# Fitting a helical minibinder to the strands of NapD

How does a bundle of helices hold on to a β-sheet? The site in this study posed that problem with a mixed surface: greasy side chains, small hydroxyls and exposed backbone, bordered by charges of both signs. A binder had to cover the nonpolar parts while compensating any polar groups it cut off from water.

Our target was the chaperone NapD from Reichenbachiella sp., or possibly one domain of it, and the binder was an 83-residue miniprotein. Every structure and outcome here was computed; nothing was measured.

Target sequence: MPISSFLAIPKQDQLTQLTDQIALFPECDALPSTNKDLLVVVTETKDNQAEETLLEKINALDCLEQLTMVSGFKDNN

Starting binder: SEEEEIMKIIQGMMDLLKEQEKLPSEEAKEFVENIVKVLKDIIELVENNEDLKEVVDIAKIYHLALKMHLEALKKYVEREKSQ

Backbone model:
Amino acid sequence: MPISSFLAIPKQDQLTQLTDQIALFPECDALPSTNKDLLVVVTETKDNQAEETLLEKINALDCLEQLTMVSGFKDNN
Amino acid sequence: SEEEEIMKIIQGMMDLLKEQEKLPSEEAKEFVENIVKVLKDIIELVENNEDLKEVVDIAKIYHLALKMHLEALKKYVEREKSQ
């Protein structure tokens, strides 16, 4: 069961909207940073396919500027 | 100082390595690899930045992300014991 952590960088002035949108995903646990306009997101999915699908949905959010992995599965790039 | 604050954050991340001994070996290995990567990224930021205030801010957020990841791993392991 993949578990990963990310920094989710909102578009300008959209931290609250990004937080609310991420909170709708049952796979996600999110905490806004107190010192910068960004969100820490931890994901837990049943398999790698579900993780990929979840990340596609998160990356499609209009309020998101950038999603950056902090910890989790290695990038095979 | 910013240097002292960065060293305190690094020590906090090193303290998280002690938690890996409580995890099954696959989860422990993955968590250790992630801590090492984050530490390397922070060292690189320190070497490449004149303004360590920005580095302190980023290091705090990376430390928070690692703590949240560890908590998620612990919850996962506890659920597997209950099944």
């Amino acid at each position: 069961m993949p578990i990963s952590s990310f920094l989710a960088i909102p578009k300008q002035d959209q931290l609250t909207q990004l937080t609310d949108q991420i909170a709708l995903f049952p796979e996600c646990d999110a905490l806004p940073s107190t010192n910068k306009d960004l969100l820490v997101v931890v994901t837990e999915t049943k398999d790698n396919q579900a993780e990929e699908t979840l990340l596609e949905k998160i990356n499609a959010l209009d309020c998101l500027e950038q999603l950056t992995m902090v910890s989790g599965f290695k990038d095979n790039n | 100082s910013e240097e002292e604050e960065i060293m305190k954050i690094i020590q906090g991340m090193m303290d998280l390595l002690k938690e890996q001994e409580k995890l099954p070996s696959e989860e422990a290995k993955e968590f250790v690899e992630n801590i090492v990567k984050v530490l390397k990224d922070i060292i690189e930021l320190v070497e490449n930045n004149e303004d360590l205030k920005e580095v302190v801010d980023i290091a705090k957020i990376y430390h928070l992300a690692l703590k949240m990841h560890l908590e998620a791993l612990k919850k996962y392991v506890e659920r597997e014991k209950s099944q």

At the outset, the binder's third helix made most of the contacts, lying across target Ile3, Leu7, Leu31, Val40, Val42 and Val70. In each trial, a script mutated the best design so far, which we will call the template.

## Trial 1: E33R and L64Y

We began with E33R and L64Y, which together were predicted to impair binding severely. Binder Glu33, on helix 2, had no lasting contact with NapD, whereas Leu64, on helix 3, rested against target Leu31 and Val40. The variant could not be placed reliably on the target. Tyrosine may have been too bulky or polar for that patch, but neither mutation was tested alone. The starting design remained the template.

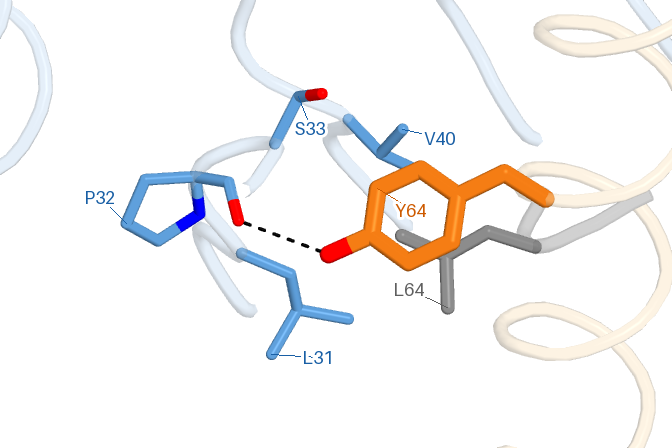
L64Y is shown with the old side chain in gray, the new one in orange, and target Leu31, Pro32, Ser33 and Val40 in blue. These views use one predicted model apiece and draw its polar contacts as dashes; the text goes by what most predictions agree on, which may be fewer bonds.

## Trial 2: D57N

D57N came out behind in the prediction. On binder helix 3, aspartate and asparagine both lay against target Lys36, and binder His69 even gained a contact with target Ser4. Because the mutation roughly preserved shape while removing a negative charge, weaker attraction to the lysine was a plausible cause. Asp57 stayed.

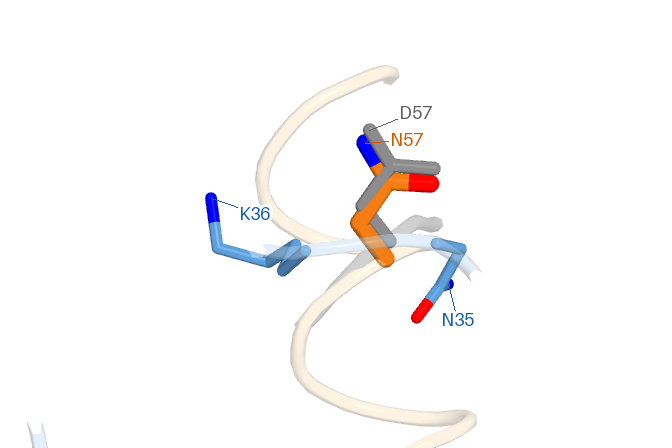
D57N is shown beside target Asn35 and Lys36.

## Trial 3: E54K

The charge reversal E54K was expected to hurt binding. Glu54, early in binder helix 3, had formed a salt bridge with target Lys36, and its replacement found no steady partner. Gains elsewhere, including a hydrogen bond from binder His69 to target Ser5, apparently did not compensate. The mutation was dropped, and like the previous one it suggested that Lys36 preferred acidic neighbors.

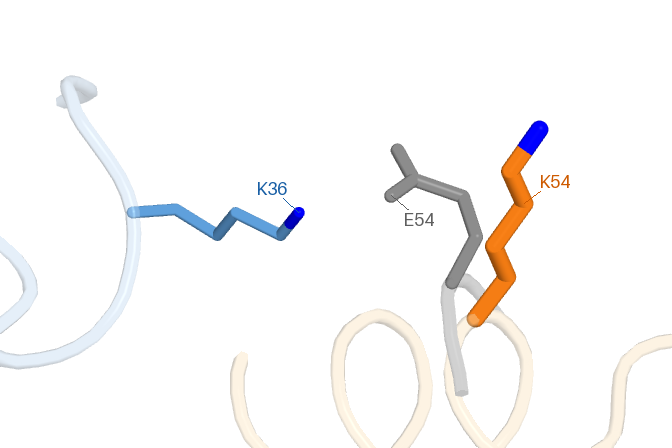
E54K is shown with target Lys36.

## Trial 4: A65Y

The calculation strongly disfavored A65Y. Binder Ala65 sat in the middle of helix 3 with its methyl group against target Val70. With tyrosine there, no dependable binding arrangement emerged. The helix probably approached the sheet too closely to admit an aromatic ring, and the template kept its alanine.

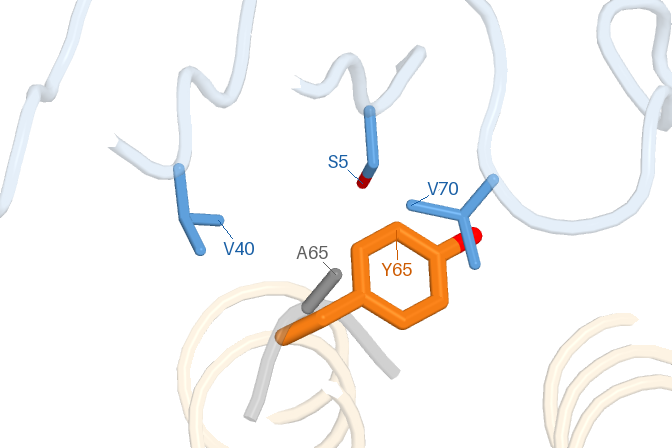
A65Y is shown among target Ser5, Val40 and Val70.

## Trial 5: Y76F and R79S

Together, Y76F and R79S were predicted to diminish binding sharply. Near the end of binder helix 3, Tyr76 had covered target Met1 and Ile3, while Arg79 had made a salt bridge with target Glu44. The variant lost a hydroxyl and a positive charge at once, and its position on NapD became uncertain. Either loss could have mattered, and neither mutation was kept.

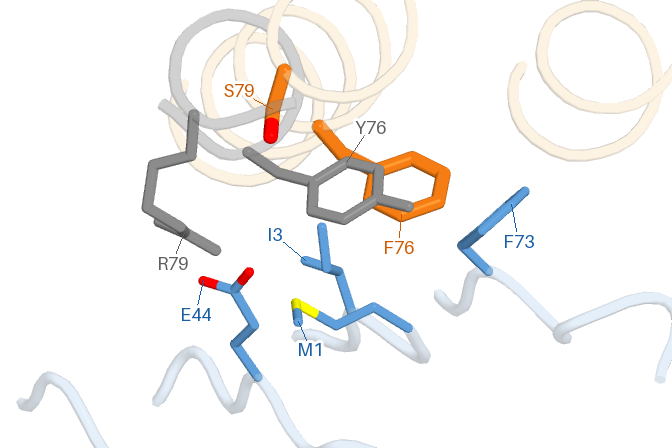
Y76F and R79S are shown with target Met1, Ile3, Glu44 and Phe73.

## Trial 6: K60E

K60E was predicted to improve binding. Lys60, on binder helix 3, had only grazed target Asn35, but glutamate formed a hydrogen bond with it. A carboxylate is a good acceptor for amide hydrogens, which may explain why it suited this loop. Binder Lys37 also came against target Lys74. This variant became the template.

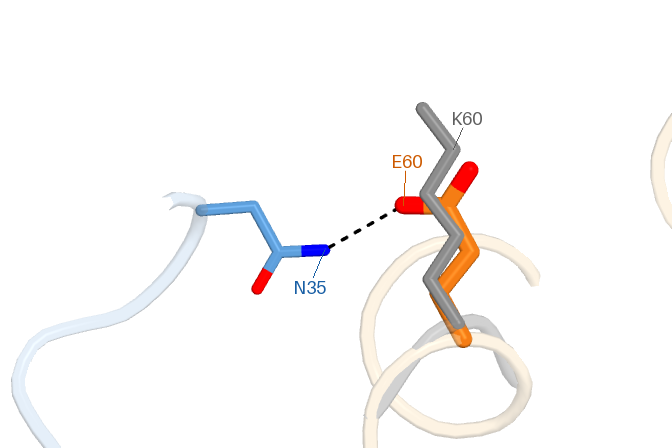
K60E is shown beside target Asn35.

## Trial 7: G12S

G12S left predicted binding essentially unchanged. Neither glycine nor serine at this position in binder helix 1 made a persistent contact with NapD. Elsewhere, binder His69 picked up target Gly72 while binder Lys37 let go of target Lys74. The serine was not carried forward.

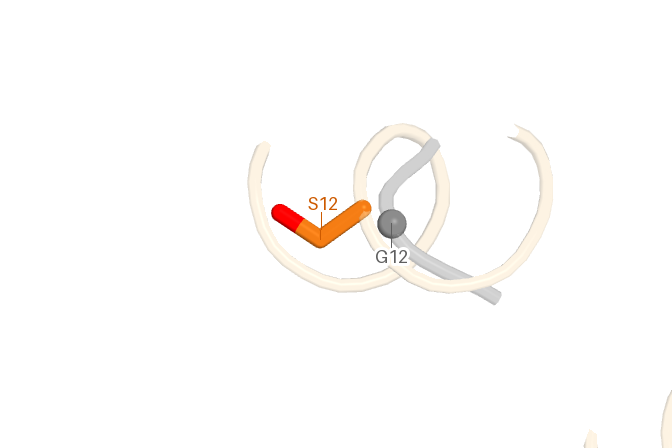
G12S is shown with no target residue near enough to draw.

## Trial 8: A65R

A65R came out far behind the template in the prediction. Where binder Ala65 had fitted against target Val70, arginine yielded no trustworthy model of the complex. Its long, charged side chain presumably lacked both room and access to water. Given the tyrosine result, size looked like the shared problem, and Ala65 stayed.

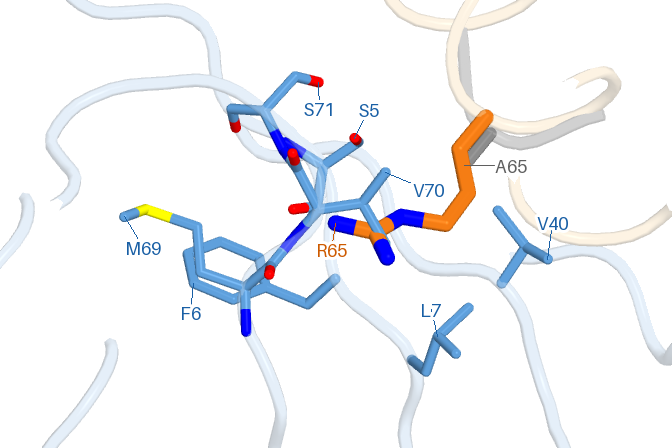
The A65R variant is laid onto the earlier design's pose, with target Ser5, Phe6, Leu7, Val40, Met69, Val70 and Ser71.

## Trial 9: L64I and L66M

The pair L64I and L66M, both on binder helix 3, was expected to hurt binding. Ile64 scarcely reached target Leu31 and Val40, which leucine had covered, while Met66 settled against target Ser71, which Leu66 had only brushed. Binder Ala65 also traded target Val70 for Val40. Isoleucine branches close to the backbone and may have fitted less well, but its effect could not be separated from methionine's. Both were discarded.

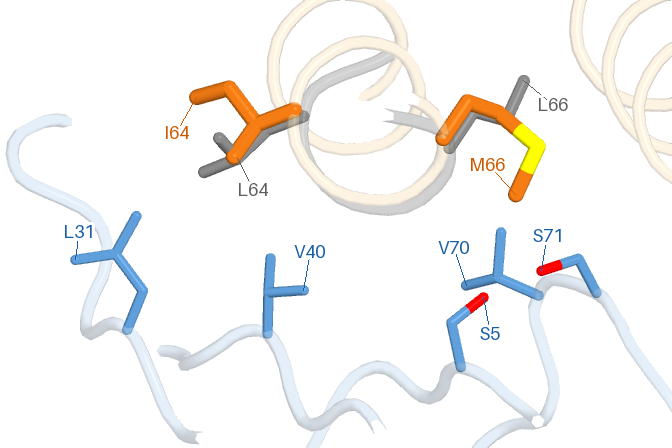
L64I and L66M are shown with target Ser5, Leu31, Val40, Val70 and Ser71.

## Trial 10: A65Q

A65Q was predicted to impair binding greatly. Glutamine kept alanine's contact with target Val70, reached Val40, and hydrogen-bonded to both the backbone and side chain of target Ser5. But over on helix 2, binder Asn34 lost its hold on target Ser71 and Gly72, and binder Lys37 lost target Lys74. Making room for a larger residue seemed to have cost more than the local bonds repaid. The template was unchanged.

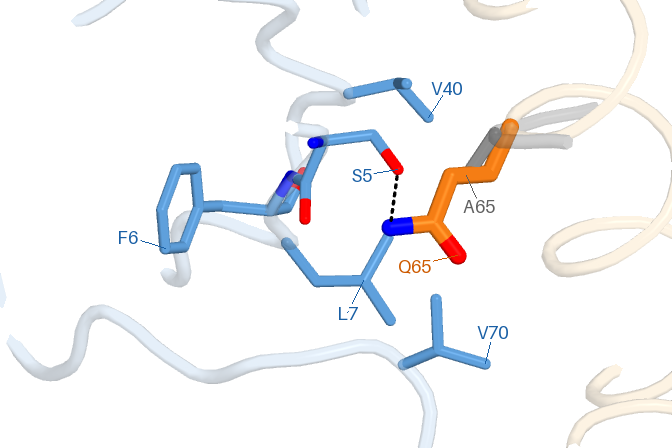
A65Q is shown among target Ser5, Phe6, Leu7, Val40 and Val70.

## Trial 11: R79E

R79E was heavily disfavored by the calculation. Binder Arg79 had paired with target Glu44, and the mutation put another negative charge beside that glutamate. Turning a salt bridge into a repulsion was the likely explanation, and the arginine was retained.

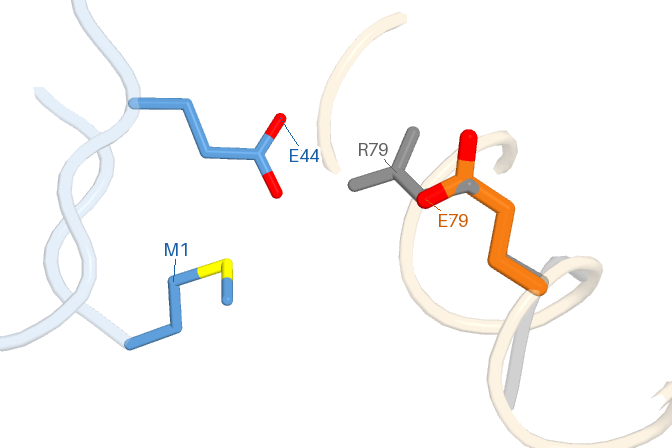
R79E is shown with target Met1 and Glu44.

## Trial 12: H69N

With H69N, binding was expected to diminish markedly. On binder helix 3, asparagine preserved histidine's hydrogen bonds to target Ser71 and the backbone of Ile3. Its packing, however, moved from those residues to target Ser5 and Phe73, and binder Lys37 and Ile61 lost contacts with target loops. The histidine ring probably supplied a fit that hydrogen bonding alone could not replace. His69 stayed.

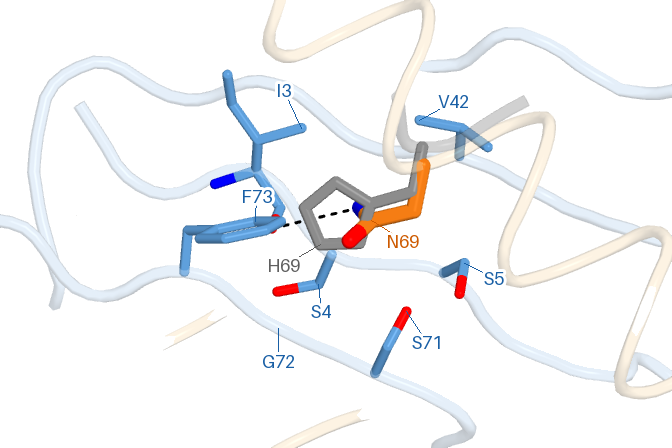
H69N is shown with target Ile3, Ser4, Ser5, Val42, Ser71, Gly72 and Phe73.

## Trial 13: E21I

E21I came out ahead in the prediction. In the loop after binder helix 1, Glu21 had no stable partner, whereas isoleucine lightly touched target Gly72, Phe73 and Lys74. The binder shifted, bringing its Ser25 and Ala28 onto target Phe73 and its Asp57 backbone into a hydrogen bond with target Asn35, while binder Asn34 and Lys37 lost contacts. The benefit may have come from this repositioning as much as from the nonpolar side chain itself. E21I joined K60E in the template.

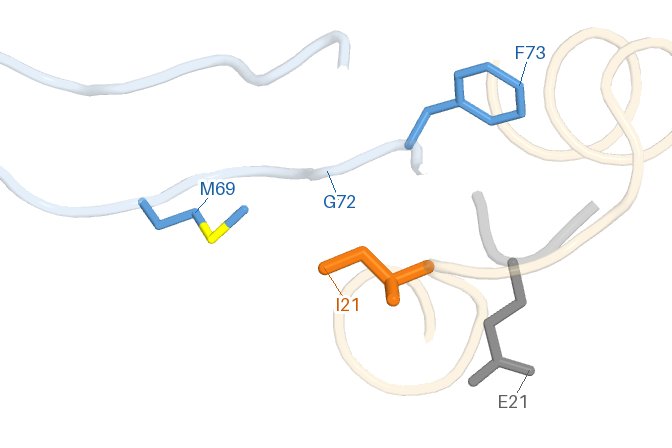
E21I is shown with the old binder laid onto the new pose, beside target Met69, Gly72 and Phe73.

## Trial 14: I21E and A72K

Combining the reversal I21E with A72K was predicted to impair binding. On binder helix 3, Ala72 had hardly reached target Ile3 and Val42; lysine lay against both, as well as Glu44, and formed a salt bridge with target Asp29. Meanwhile, binder Glu21 disengaged, the pose shifted, and binder Ser25 and Ala28 left target Phe73. Losing the isoleucine could have accounted for the setback, so the lysine's own effect remained unknown. Neither was adopted.

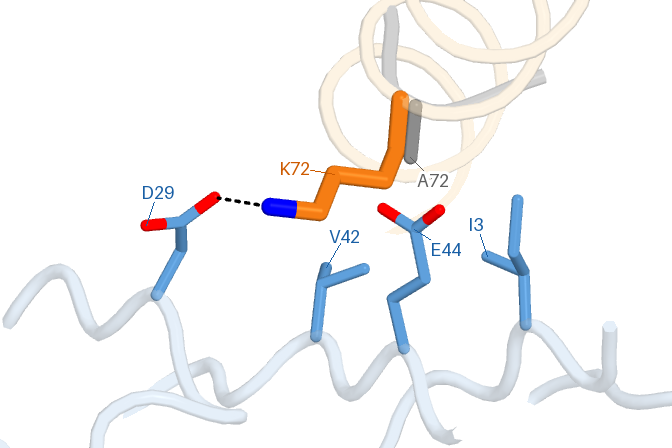
A72K is shown with target Ile3, Asp29, Val42 and Glu44.

## Trial 15: V46Y

The calculation disfavored V46Y. Neither residue at this site on binder helix 2 engaged NapD consistently, yet the pose moved. Binder Ser25 and Ala28 lost target Phe73, and binder Leu66 lost target Val70. No direct contact explained this, although a bulky ring might have disturbed the bundle itself. Val46 was kept.

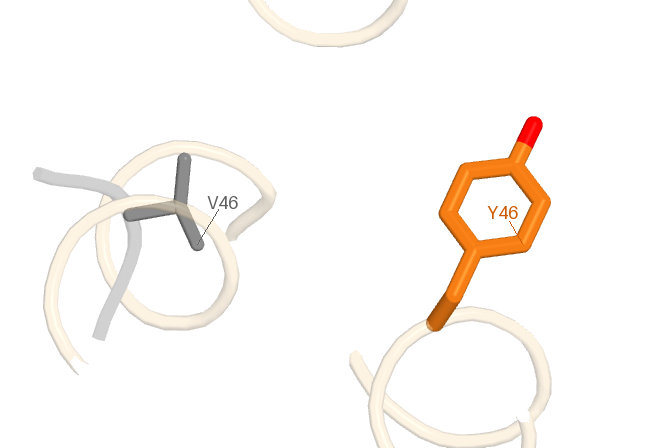
V46Y is shown with the old binder laid onto the new pose and no target residue close enough to draw.

## Trial 16: R79H

R79H was expected to hurt binding badly. Histidine, shorter than arginine and mostly uncharged at neutral pH, gave up the salt bridge with target Glu44 and found no substitute. Binder Ser25 and Ala28 also slipped off target Phe73. This suggested that losing the bridge was costly even without an added repulsion, and the template kept Arg79.

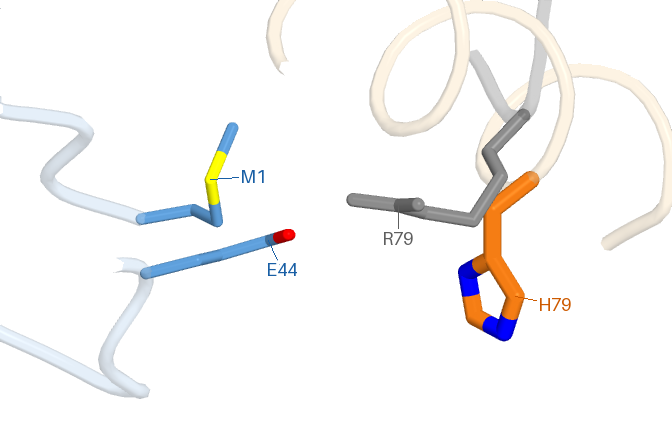
R79H is shown beside target Met1 and Glu44.

## Trial 17: L17A and A28K

L17A and A28K together were predicted to boost binding. On binder helix 1, Leu17 had only skimmed target Val70 and Ser71, whereas the backbone of Ala17 hydrogen-bonded to Ser71. On helix 2, binder Lys28 kept alanine's contact with target Phe73 and added hydrogen bonds to target Ser71 and the Gly72 backbone. Binder Lys18 also met target Met69, and binder His69 gained a hydrogen bond to the backbone of target Ile3. Perhaps the smaller residue allowed a closer approach while the longer one reached polar partners, but the credit belonged to the pair. Both entered the template.

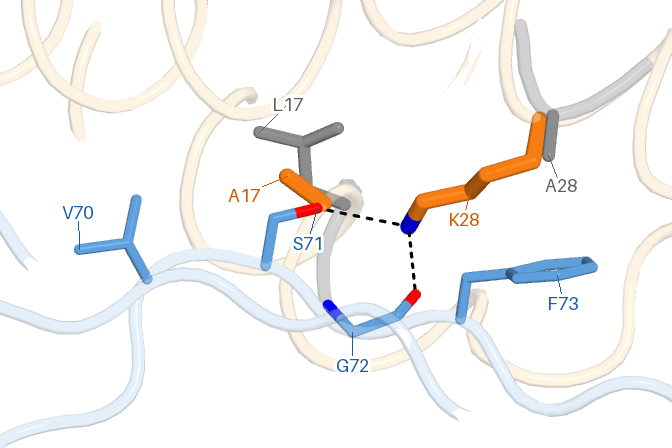
A28K and L17A are shown with target Val70, Ser71, Gly72 and Phe73.

## The design with L17A, E21I, A28K and K60E

That template was the best design overall. It came out far ahead of the start in the prediction, with a confidently modelled interface.

Final binder: SEEEEIMKIIQGMMDLAKEQIKLPSEEKKEFVENIVKVLKDIIELVENNEDLKEVVDIAEIYHLALKMHLEALKKYVEREKSQ

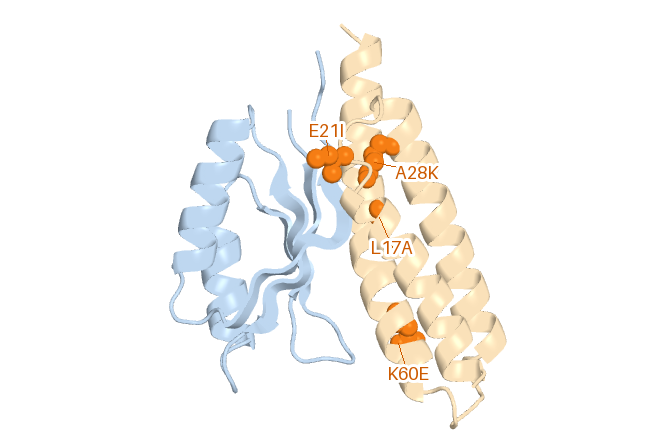
The whole final complex is shown with the target in pale blue, the binder in pale orange, and side chains that differ from the start as orange spheres.

## What NapD wanted from a binder

The predictions favored a helix presenting a largely nonpolar face to the sheet. Binder Ile61, Tyr62, Leu64 and Met68 covered the region around target Leu7, Leu31, Val40 and Val70, while binder Leu73 and Tyr76 covered target Ile3 and Phe73. Within that face, small alanine was strongly preferred at position 65, and histidine, which both packed and hydrogen-bonded, was far ahead of asparagine at 69.

At the edges, the calculations favored complementary charges and polar groups: acidic binder residues at 54, 57 and 60 facing target Asn35 and Lys36, and arginine at 79 facing target Glu44. They also favored a further grip on the target stretch from Ser71 to Lys74, through nonpolar binder Ile21 and the pairing of small Ala17 with long, hydrogen-donating Lys28.

The changes to avoid, by these predictions, were bulk at binder position 65, loss of the ring at 69, loss of negative charge near target Lys36, and loss of positive charge near target Glu44. Extra local contacts were not enough to make a mutation favorable; each had to be weighed against what the rest of the interface gave up.